The target is a stress-response A/B barrel domain-containing protein from Actinomycetes.

Target sequence: MFRHVVMFTWTEAATEDQKTEVATRLRELPAVIGELRDYVVGADAGINEGNYDFAVVADFDSPEDYLVYRDHPTHRAVIAEFIAPIVASRAAVQYAF

Starting nanobody, numbered sequentially along the chain: EVQLVESGGGVVQPGGSLRLSCAASGFSISKEWMSWVRQAPGKGPEWVSSISKKGDETYYADSVKGRFTISRDNSKNTLYLQMNSLRPEDTALYYCAREFEFFLSPGFKSSQGTLVTVSS

Here is the predicted structure of the unmutated complex.
Amino acid sequence: MFRHVVMFTWTEAATEDQKTEVATRLRELPAVIGELRDYVVGADAGINEGNYDFAVVADFDSPEDYLVYRDHPTHRAVIAEFIAPIVASRAAVQYAF
Amino acid sequence: EVQLVESGGGVVQPGGSLRLSCAASGFSISKEWMSWVRQAPGKGPEWVSSISKKGDETYYADSVKGRFTISRDNSKNTLYLQMNSLRPEDTALYYCAREFEFFLSPGFKSSQGTLVTVSS
Repeated sequence: MFRHVVMFTWTEAATEDQKTEVATRLRELPAVIGELRDYVVGADAGINEGNYDFAVVADFDSPEDYLVYRDHPTHRAVIAEFIAPIVASRAAVQYAF
Repeated sequence: EVQLVESGGGVVQPGGSLRLSCAASGFSISKEWMSWVRQAPGKGPEWVSSISKKGDETYYADSVKGRFTISRDNSKNTLYLQMNSLRPEDTALYYCAREFEFFLSPGFKSSQGTLVTVSS
């Protein structure tokens, strides 16, 4: 199994509708990207100060399947149209398990 | 090895224009979604614009829509950013990246960028 984890913070100008749209559009990806073995996204619960605002956890059978997701035109369009306009910072890690 | 070299930055007055270039080597730009990113002094990186492999889809940050135009010339392996109606808030180090590197590989930076300063 291969896991890709990315976290975002949003800009101060980001609206709640924009943040919700990101989650909605990302959750549609498993229907068109069969390589997504498990795909969970969510906003930070707000319990601790200093956390990032949003996380994506994507699981694949292999790193090669992650590359299909990375390069998938629907995923790239979601990034460019919905995430890019409101992203402030990012962090990521990937590992086998 | 992948290399990206930006050029065309400089000092310009508000309302002015600049055209940035990003020359790629070590990969074919035609196979990649490409992005322009900027970083103002003391701030984190800010996404500016992205363009699809064929150039048929373009996306812009709200702060630059209508003023900036991203384009590509795949025969020259080069990405461009036409910046019009420049404002002091556009002052930043500008660099290009493959889209996935900016969004999915934070901390990766294959270039030094080109500095744009907008001031009277």

All structures and binding effects described here are computed, not measured.

## Variant 1: positions 33 and 59

Changing the binder's tryptophan 33 to phenylalanine and tyrosine 59 to leucine is predicted to be very harmful. In the starting design, Trp33 lies against target Arg76, Ala77 and Ala80, and Tyr59 against Ala80 and Glu81. The variant has no reliable pose, perhaps because the smaller side chains cover this helix poorly.

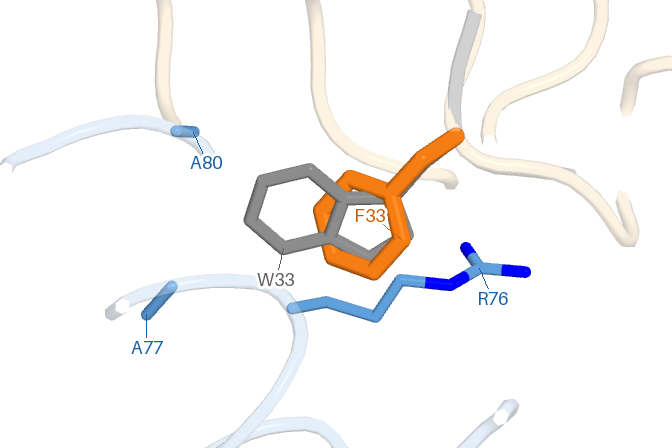
Tryptophan 33 to phenylalanine, overlaid on the earlier pose, with the old side chain gray, the new one orange and target Arg76, Ala77 and Ala80 blue. These views use one predicted model apiece and draw its polar contacts as dashes; some don't hold up in repeat predictions, and the text doesn't count them.

## Variant 2: positions 33 and 106

With tryptophan 33 to leucine and proline 106 to asparagine, the design comes out far behind in the prediction. Pro106 normally rests on target Arg90, Ala91 and Ala92, so the edits disturb two separate patches. The binder cannot be placed with confidence, leaving the new contacts unknown.

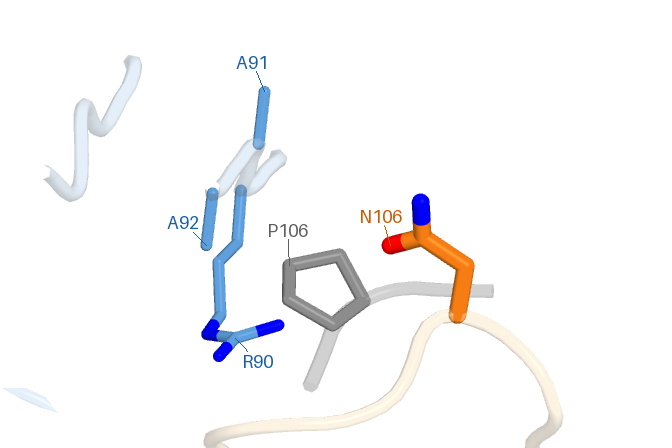
Proline 106 to asparagine, beside target Arg90, Ala91 and Ala92.

## Variant 3: positions 32 and 100

Glutamate 32 to aspartate with phenylalanine 100 to leucine is predicted to be harmless, but no gain. The shorter Asp32 loses the salt bridge to target Arg76, while Leu100 keeps the contact with target Arg70 and adds Arg76. Binder Pro106 also leaves target Ala92. Gains and losses may cancel, and the starting design remains the running best.

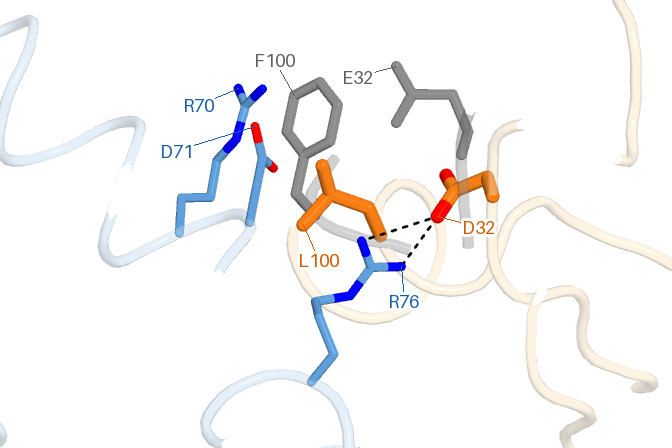
Phenylalanine 100 to leucine and glutamate 32 to aspartate, with target Arg70, Asp71 and Arg76.

## Variant 4: positions 59 and 103

The calculation strongly disfavors tyrosine 59 to asparagine with phenylalanine 103 to tyrosine. Phe103 sits against target Ile79 and Ala84, a nonpolar surface where a hydroxyl might lack a partner. Losing the ring at 59 could equally be responsible, and no dependable pose emerges to settle it.

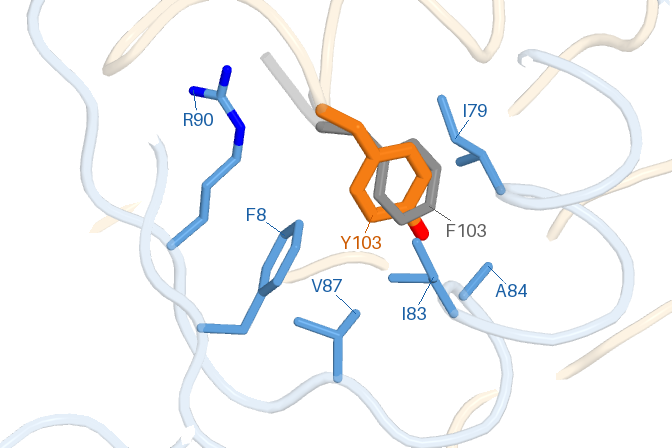
Phenylalanine 103 to tyrosine, among target residues including Ile79, Ile83 and Ala84.

## Variant 5: positions 33 and 57

Tryptophan 33 to tyrosine plus glutamate 57 to leucine is expected to give a much weaker binder. Glu57 only grazes target Ala77, so losing the broad Trp33 ring seems the likelier cause. The variant's placement is too uncertain to confirm that.

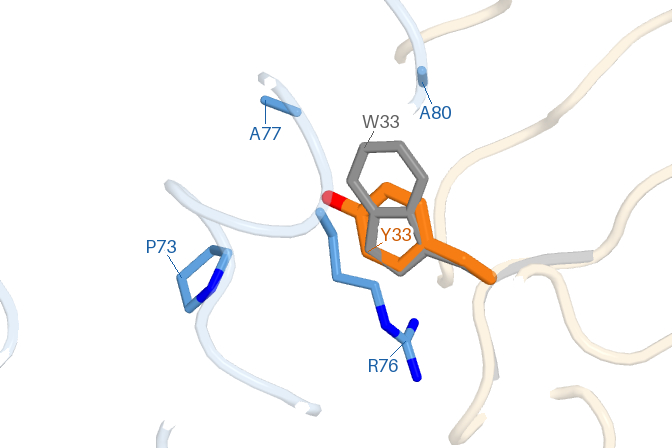
Tryptophan 33 to tyrosine, overlaid on the earlier pose, with target Pro73, Arg76, Ala77 and Ala80.

## Variant 6: positions 59 and 104

Together, tyrosine 59 to histidine and leucine 104 to phenylalanine are predicted to weaken binding greatly. Leu104 leans on target Arg70 and His75, and Tyr59 on Ala80 and Glu81. Without a trustworthy model of the new complex, the loss cannot be assigned to either edit.

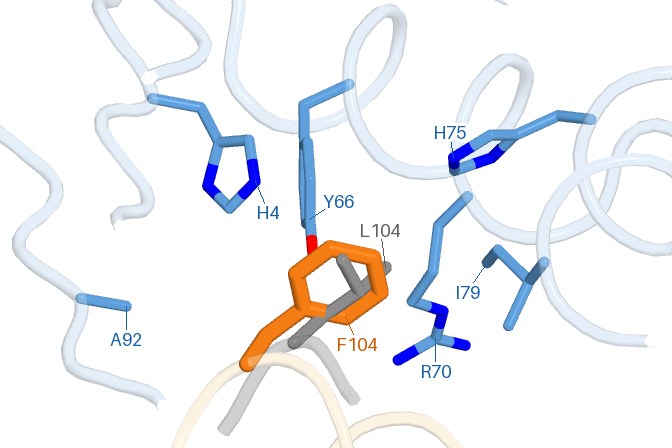
Leucine 104 to phenylalanine, with target residues including Tyr66, Arg70 and His75.

## Variant 7: positions 33 and 102

Tryptophan 33 to phenylalanine with phenylalanine 102 to tryptophan falls far behind in the prediction. Phe102 lies along target Arg90 and makes a backbone hydrogen bond to it. A bulkier ring might upset that arrangement while position 33 loses surface, although no clear pose is found.

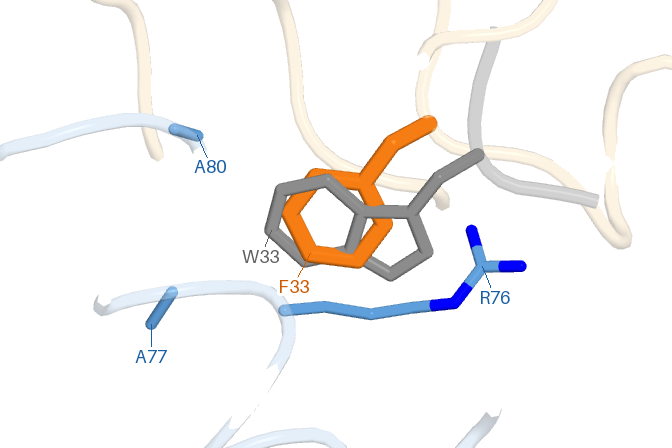
Tryptophan 33 to phenylalanine, facing target Arg76, Ala77 and Ala80.

## Variant 8: positions 50 and 102

Serine 50 to leucine and phenylalanine 102 to glutamate are predicted to be very harmful as a pair. Ser50 just brushes target Ala80, where leucine may be too large. Glutamate could in principle pair with target Arg90 in place of the ring contact, but there is no reliable pose to support this.

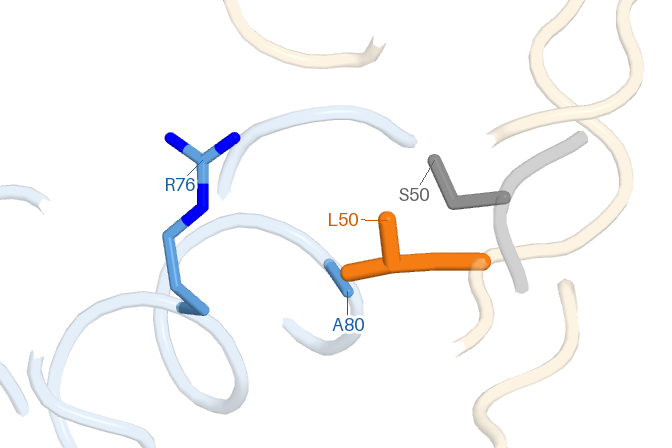
Serine 50 to leucine, near target Arg76 and Ala80.

## Variant 9: positions 33 and 59

A much weaker binder is expected from tryptophan 33 to glutamine with tyrosine 59 to asparagine. Both rings that meet target Ala80 become polar amides, probably poor partners for an alanine-rich helix face. The binding geometry is again unresolved, and the starting design is still the running best.

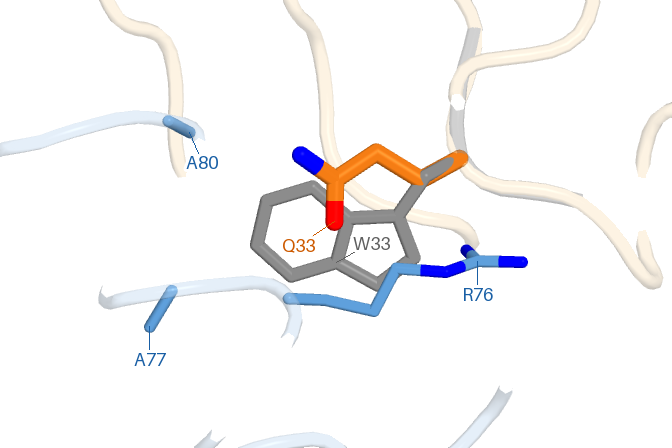
Tryptophan 33 to glutamine, overlaid on the earlier pose, with target Arg76, Ala77 and Ala80.

## Variant 10: positions 101 and 104

Glutamate 101 to leucine with leucine 104 to phenylalanine is predicted to strengthen binding greatly. Glu101 has no steady partner, whereas Leu101, in a shifted pose, reaches the hydrophobic target residues Phe8, Ile79 and Val87. Position 104 moves from target Arg70 and His75 to Val87, Ala88 and Ser89, and forms a backbone-to-backbone hydrogen bond with Arg90 on the strand.

The neighbors rearrange too. Binder Phe100 trades target Arg70 for Ile79, which binder Phe103 gives up. Arg98 gains a backbone hydrogen bond to target Arg76, Phe102 loses its bond to target Arg90, and Glu99 approaches the like-charged target Asp71.

Burying the hydrophobic patch plausibly drives the gain. Phe104 also appears in variant 6, so its value may depend on Leu101, but neither edit is isolated. Both are carried forward in the new running best.

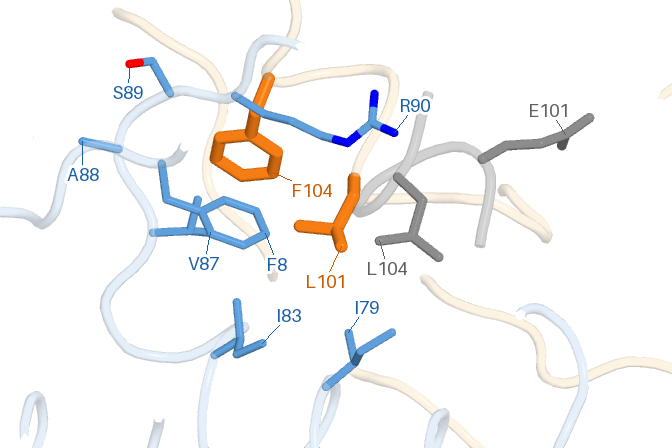
Leucine 104 to phenylalanine and glutamate 101 to leucine, with the old binder overlaid on the new pose, by target Phe8, Ile79, Ile83 and Val87 through Arg90.

## Variant 11: positions 32 and 102

Glutamate 32 to aspartate with phenylalanine 102 to leucine comes out ahead in the prediction. Glu32 has no lasting contact in the shifted pose, but Asp32 forms a salt bridge with target Arg76, despite lying near target Asp71. Binder Glu99 loses both its own bridge to Arg76 and its unfavorable approach to Asp71. Leu102 touches target Arg90 more lightly than the ring does.

The rearranged charges may explain the gain. Asp32 misses this bridge in variant 3, which suggests that the suitable side-chain length depends on the pose. Both edits join the running best.

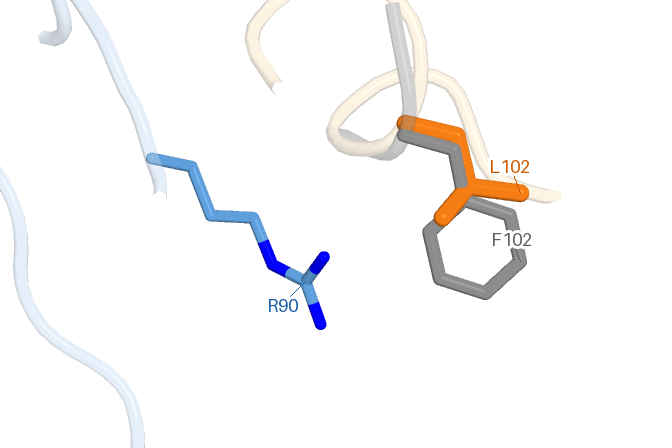
Phenylalanine 102 to leucine, next to target Arg90.

## Variant 12: positions 104 and 105

Phenylalanine 104 to leucine with serine 105 to glycine is heavily disfavored by the calculation. Leu104 keeps the backbone bond to target Arg90 but loses Ala88, and Gly105 lacks serine's hydrogen bond to Arg90. Binder Leu101 also slips off target Val87. The backbone bond apparently cannot make up for looser packing and a more flexible loop.

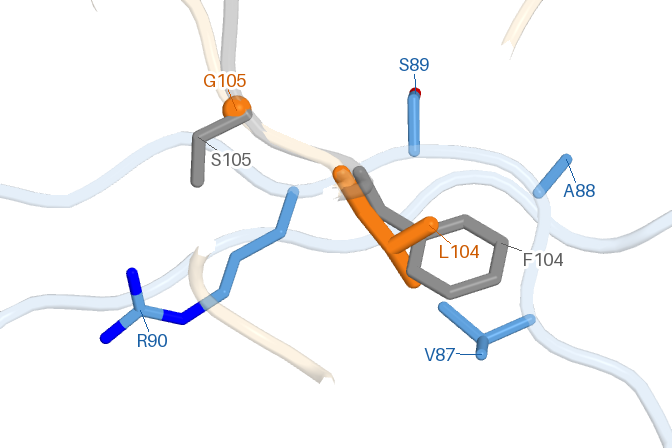
Phenylalanine 104 to leucine and serine 105 to glycine, along target Val87 through Arg90.

## Variant 13: positions 50 and 104

Binding is predicted to weaken sharply with serine 50 to asparagine and phenylalanine 104 to glutamate. Ser50 makes little contact, while Phe104 covers target Val87, Ala88 and Ser89. Burying a charge there would probably be costly, though the variant has no credible pose to inspect.

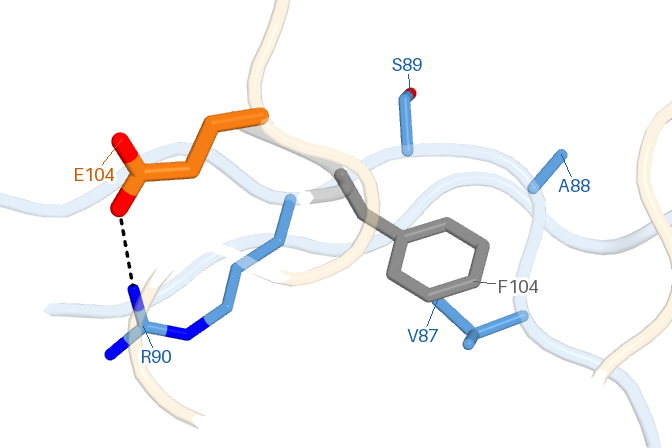
Phenylalanine 104 to glutamate, beside target Val87 through Arg90.

## Variant 14: positions 33 and 106

Tryptophan 33 to proline with proline 106 to serine is expected to make a far weaker binder. Pro106 now only skims target Arg90, but Trp33 still presses on target Arg76 and Ala77. Proline removes that large ring and may distort the backbone, which could explain why the binder finds no definite position.

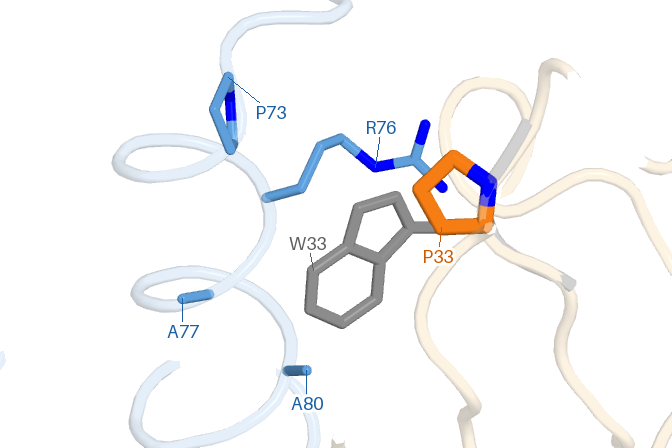
Tryptophan 33 to proline, overlaid on the earlier pose, with target Pro73, Arg76, Ala77 and Ala80.

## Variant 15: positions 59 and 105

Tyrosine 59 to histidine plus serine 105 to aspartate is predicted to be very harmful. His59 retains target Ala80 and Glu81, and Asp105 replaces a hydrogen bond to target Arg90 with a salt bridge, so these contacts do not explain the loss. Repulsion elsewhere may contribute, since binder Glu57 now sits near target Glu81 and binder Glu99 near target Asp71.

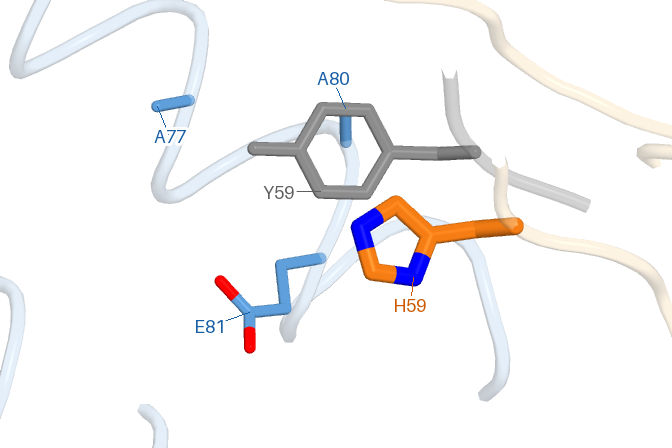
Tyrosine 59 to histidine, with target Ala77, Ala80 and Glu81.

## Variant 16: positions 57 and 59

Glutamate 57 to serine with tyrosine 59 to histidine comes out behind in the prediction. Ser57 gives up a faint contact with target Ala77, and His59 holds Ala80 but not Glu81. Reduced coverage of the helix seems to outweigh a new contact between binder Leu101 and target Arg90.

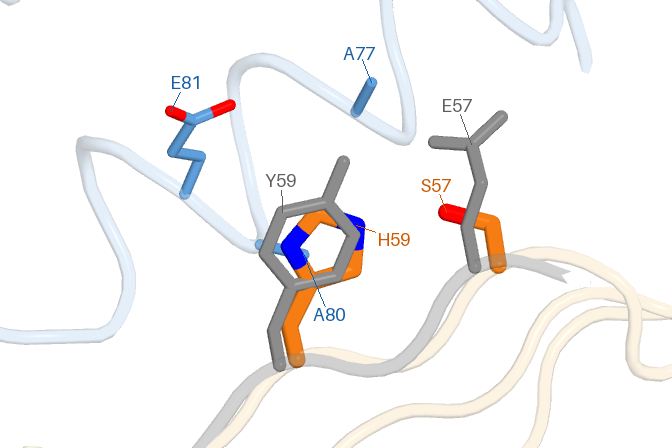
Tyrosine 59 to histidine and glutamate 57 to serine, opposite target Ala77, Ala80 and Glu81.

## Variant 17: positions 98 and 101

The calculation strongly disfavors arginine 98 to phenylalanine with leucine 101 to asparagine. Phe98 loses the backbone hydrogen bond to target Arg76, and polar Asn101 abandons target Phe8, Ile79 and Val87 for Arg90. Binder Glu99 also loses its salt bridge to target Arg70, and Ser105 its hydrogen bond to Arg90, suggesting that the whole loop sits less well.

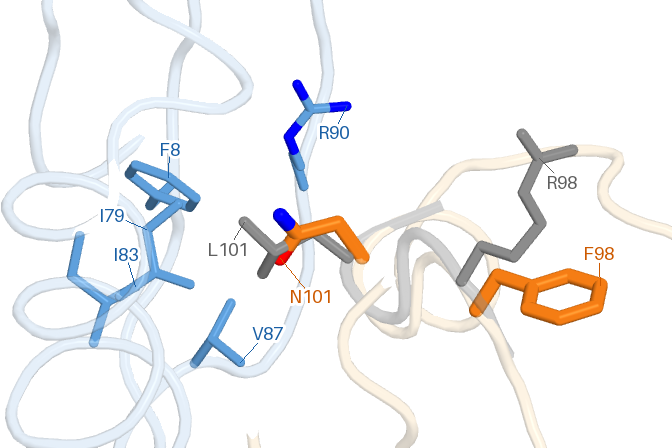
Leucine 101 to asparagine and arginine 98 to phenylalanine, with target Phe8, Ile79, Ile83, Val87 and Arg90.

## What the predictions favor

The overall best is variant 11, predicted to be a much stronger binder than the start, with a confidently modelled interface. It carries glutamate 32 to aspartate, glutamate 101 to leucine, phenylalanine 102 to leucine and leucine 104 to phenylalanine.

Final sequence: EVQLVESGGGVVQPGGSLRLSCAASGFSISKDWMSWVRQAPGKGPEWVSSISKKGDETYYADSVKGRFTISRDNSKNTLYLQMNSLRPEDTALYYCAREFLLFFSPGFKSSQGTLVTVSS

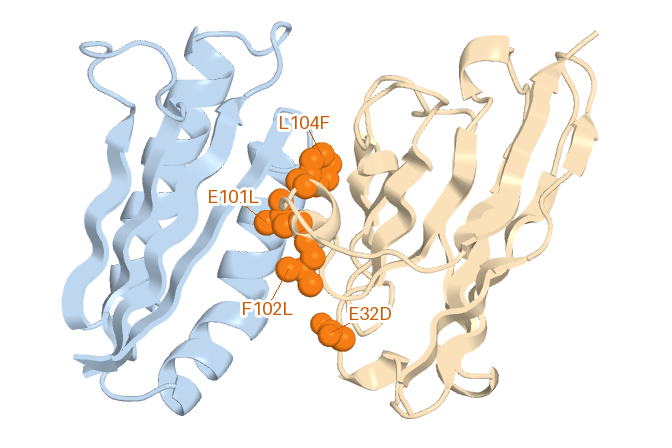
The final complex, with the target pale blue, the binder pale orange and side chains that differ from the start as orange spheres.

Because the edits all come in pairs, preferences at single positions are inferences. The predictions favor a hydrophobic binder loop, with Leu101 against target Phe8, Ile79 and Val87, Phe100 against Ile79 and Ala84, and Phe104 along Val87 to Ser89, its backbone bonded to Arg90. They also favor large aromatics on the helix, with Trp33 over target Arg76 and Ala77 and Tyr59 over Ala80 and Glu81. Binder Trp47, never edited, covers target Ala84 and Pro85.

Around this core, the target's arginines take polar partners from the binder. Arg76 pairs with Asp32 and has a backbone hydrogen bond from Arg98, Arg70 pairs with Glu99, and Arg90 bonds to Ser105.

The calculations argue against shrinking Trp33 or Tyr59, putting polar or charged side chains at 101 or 104, and bringing additional acidic groups near target Asp71 or Glu81.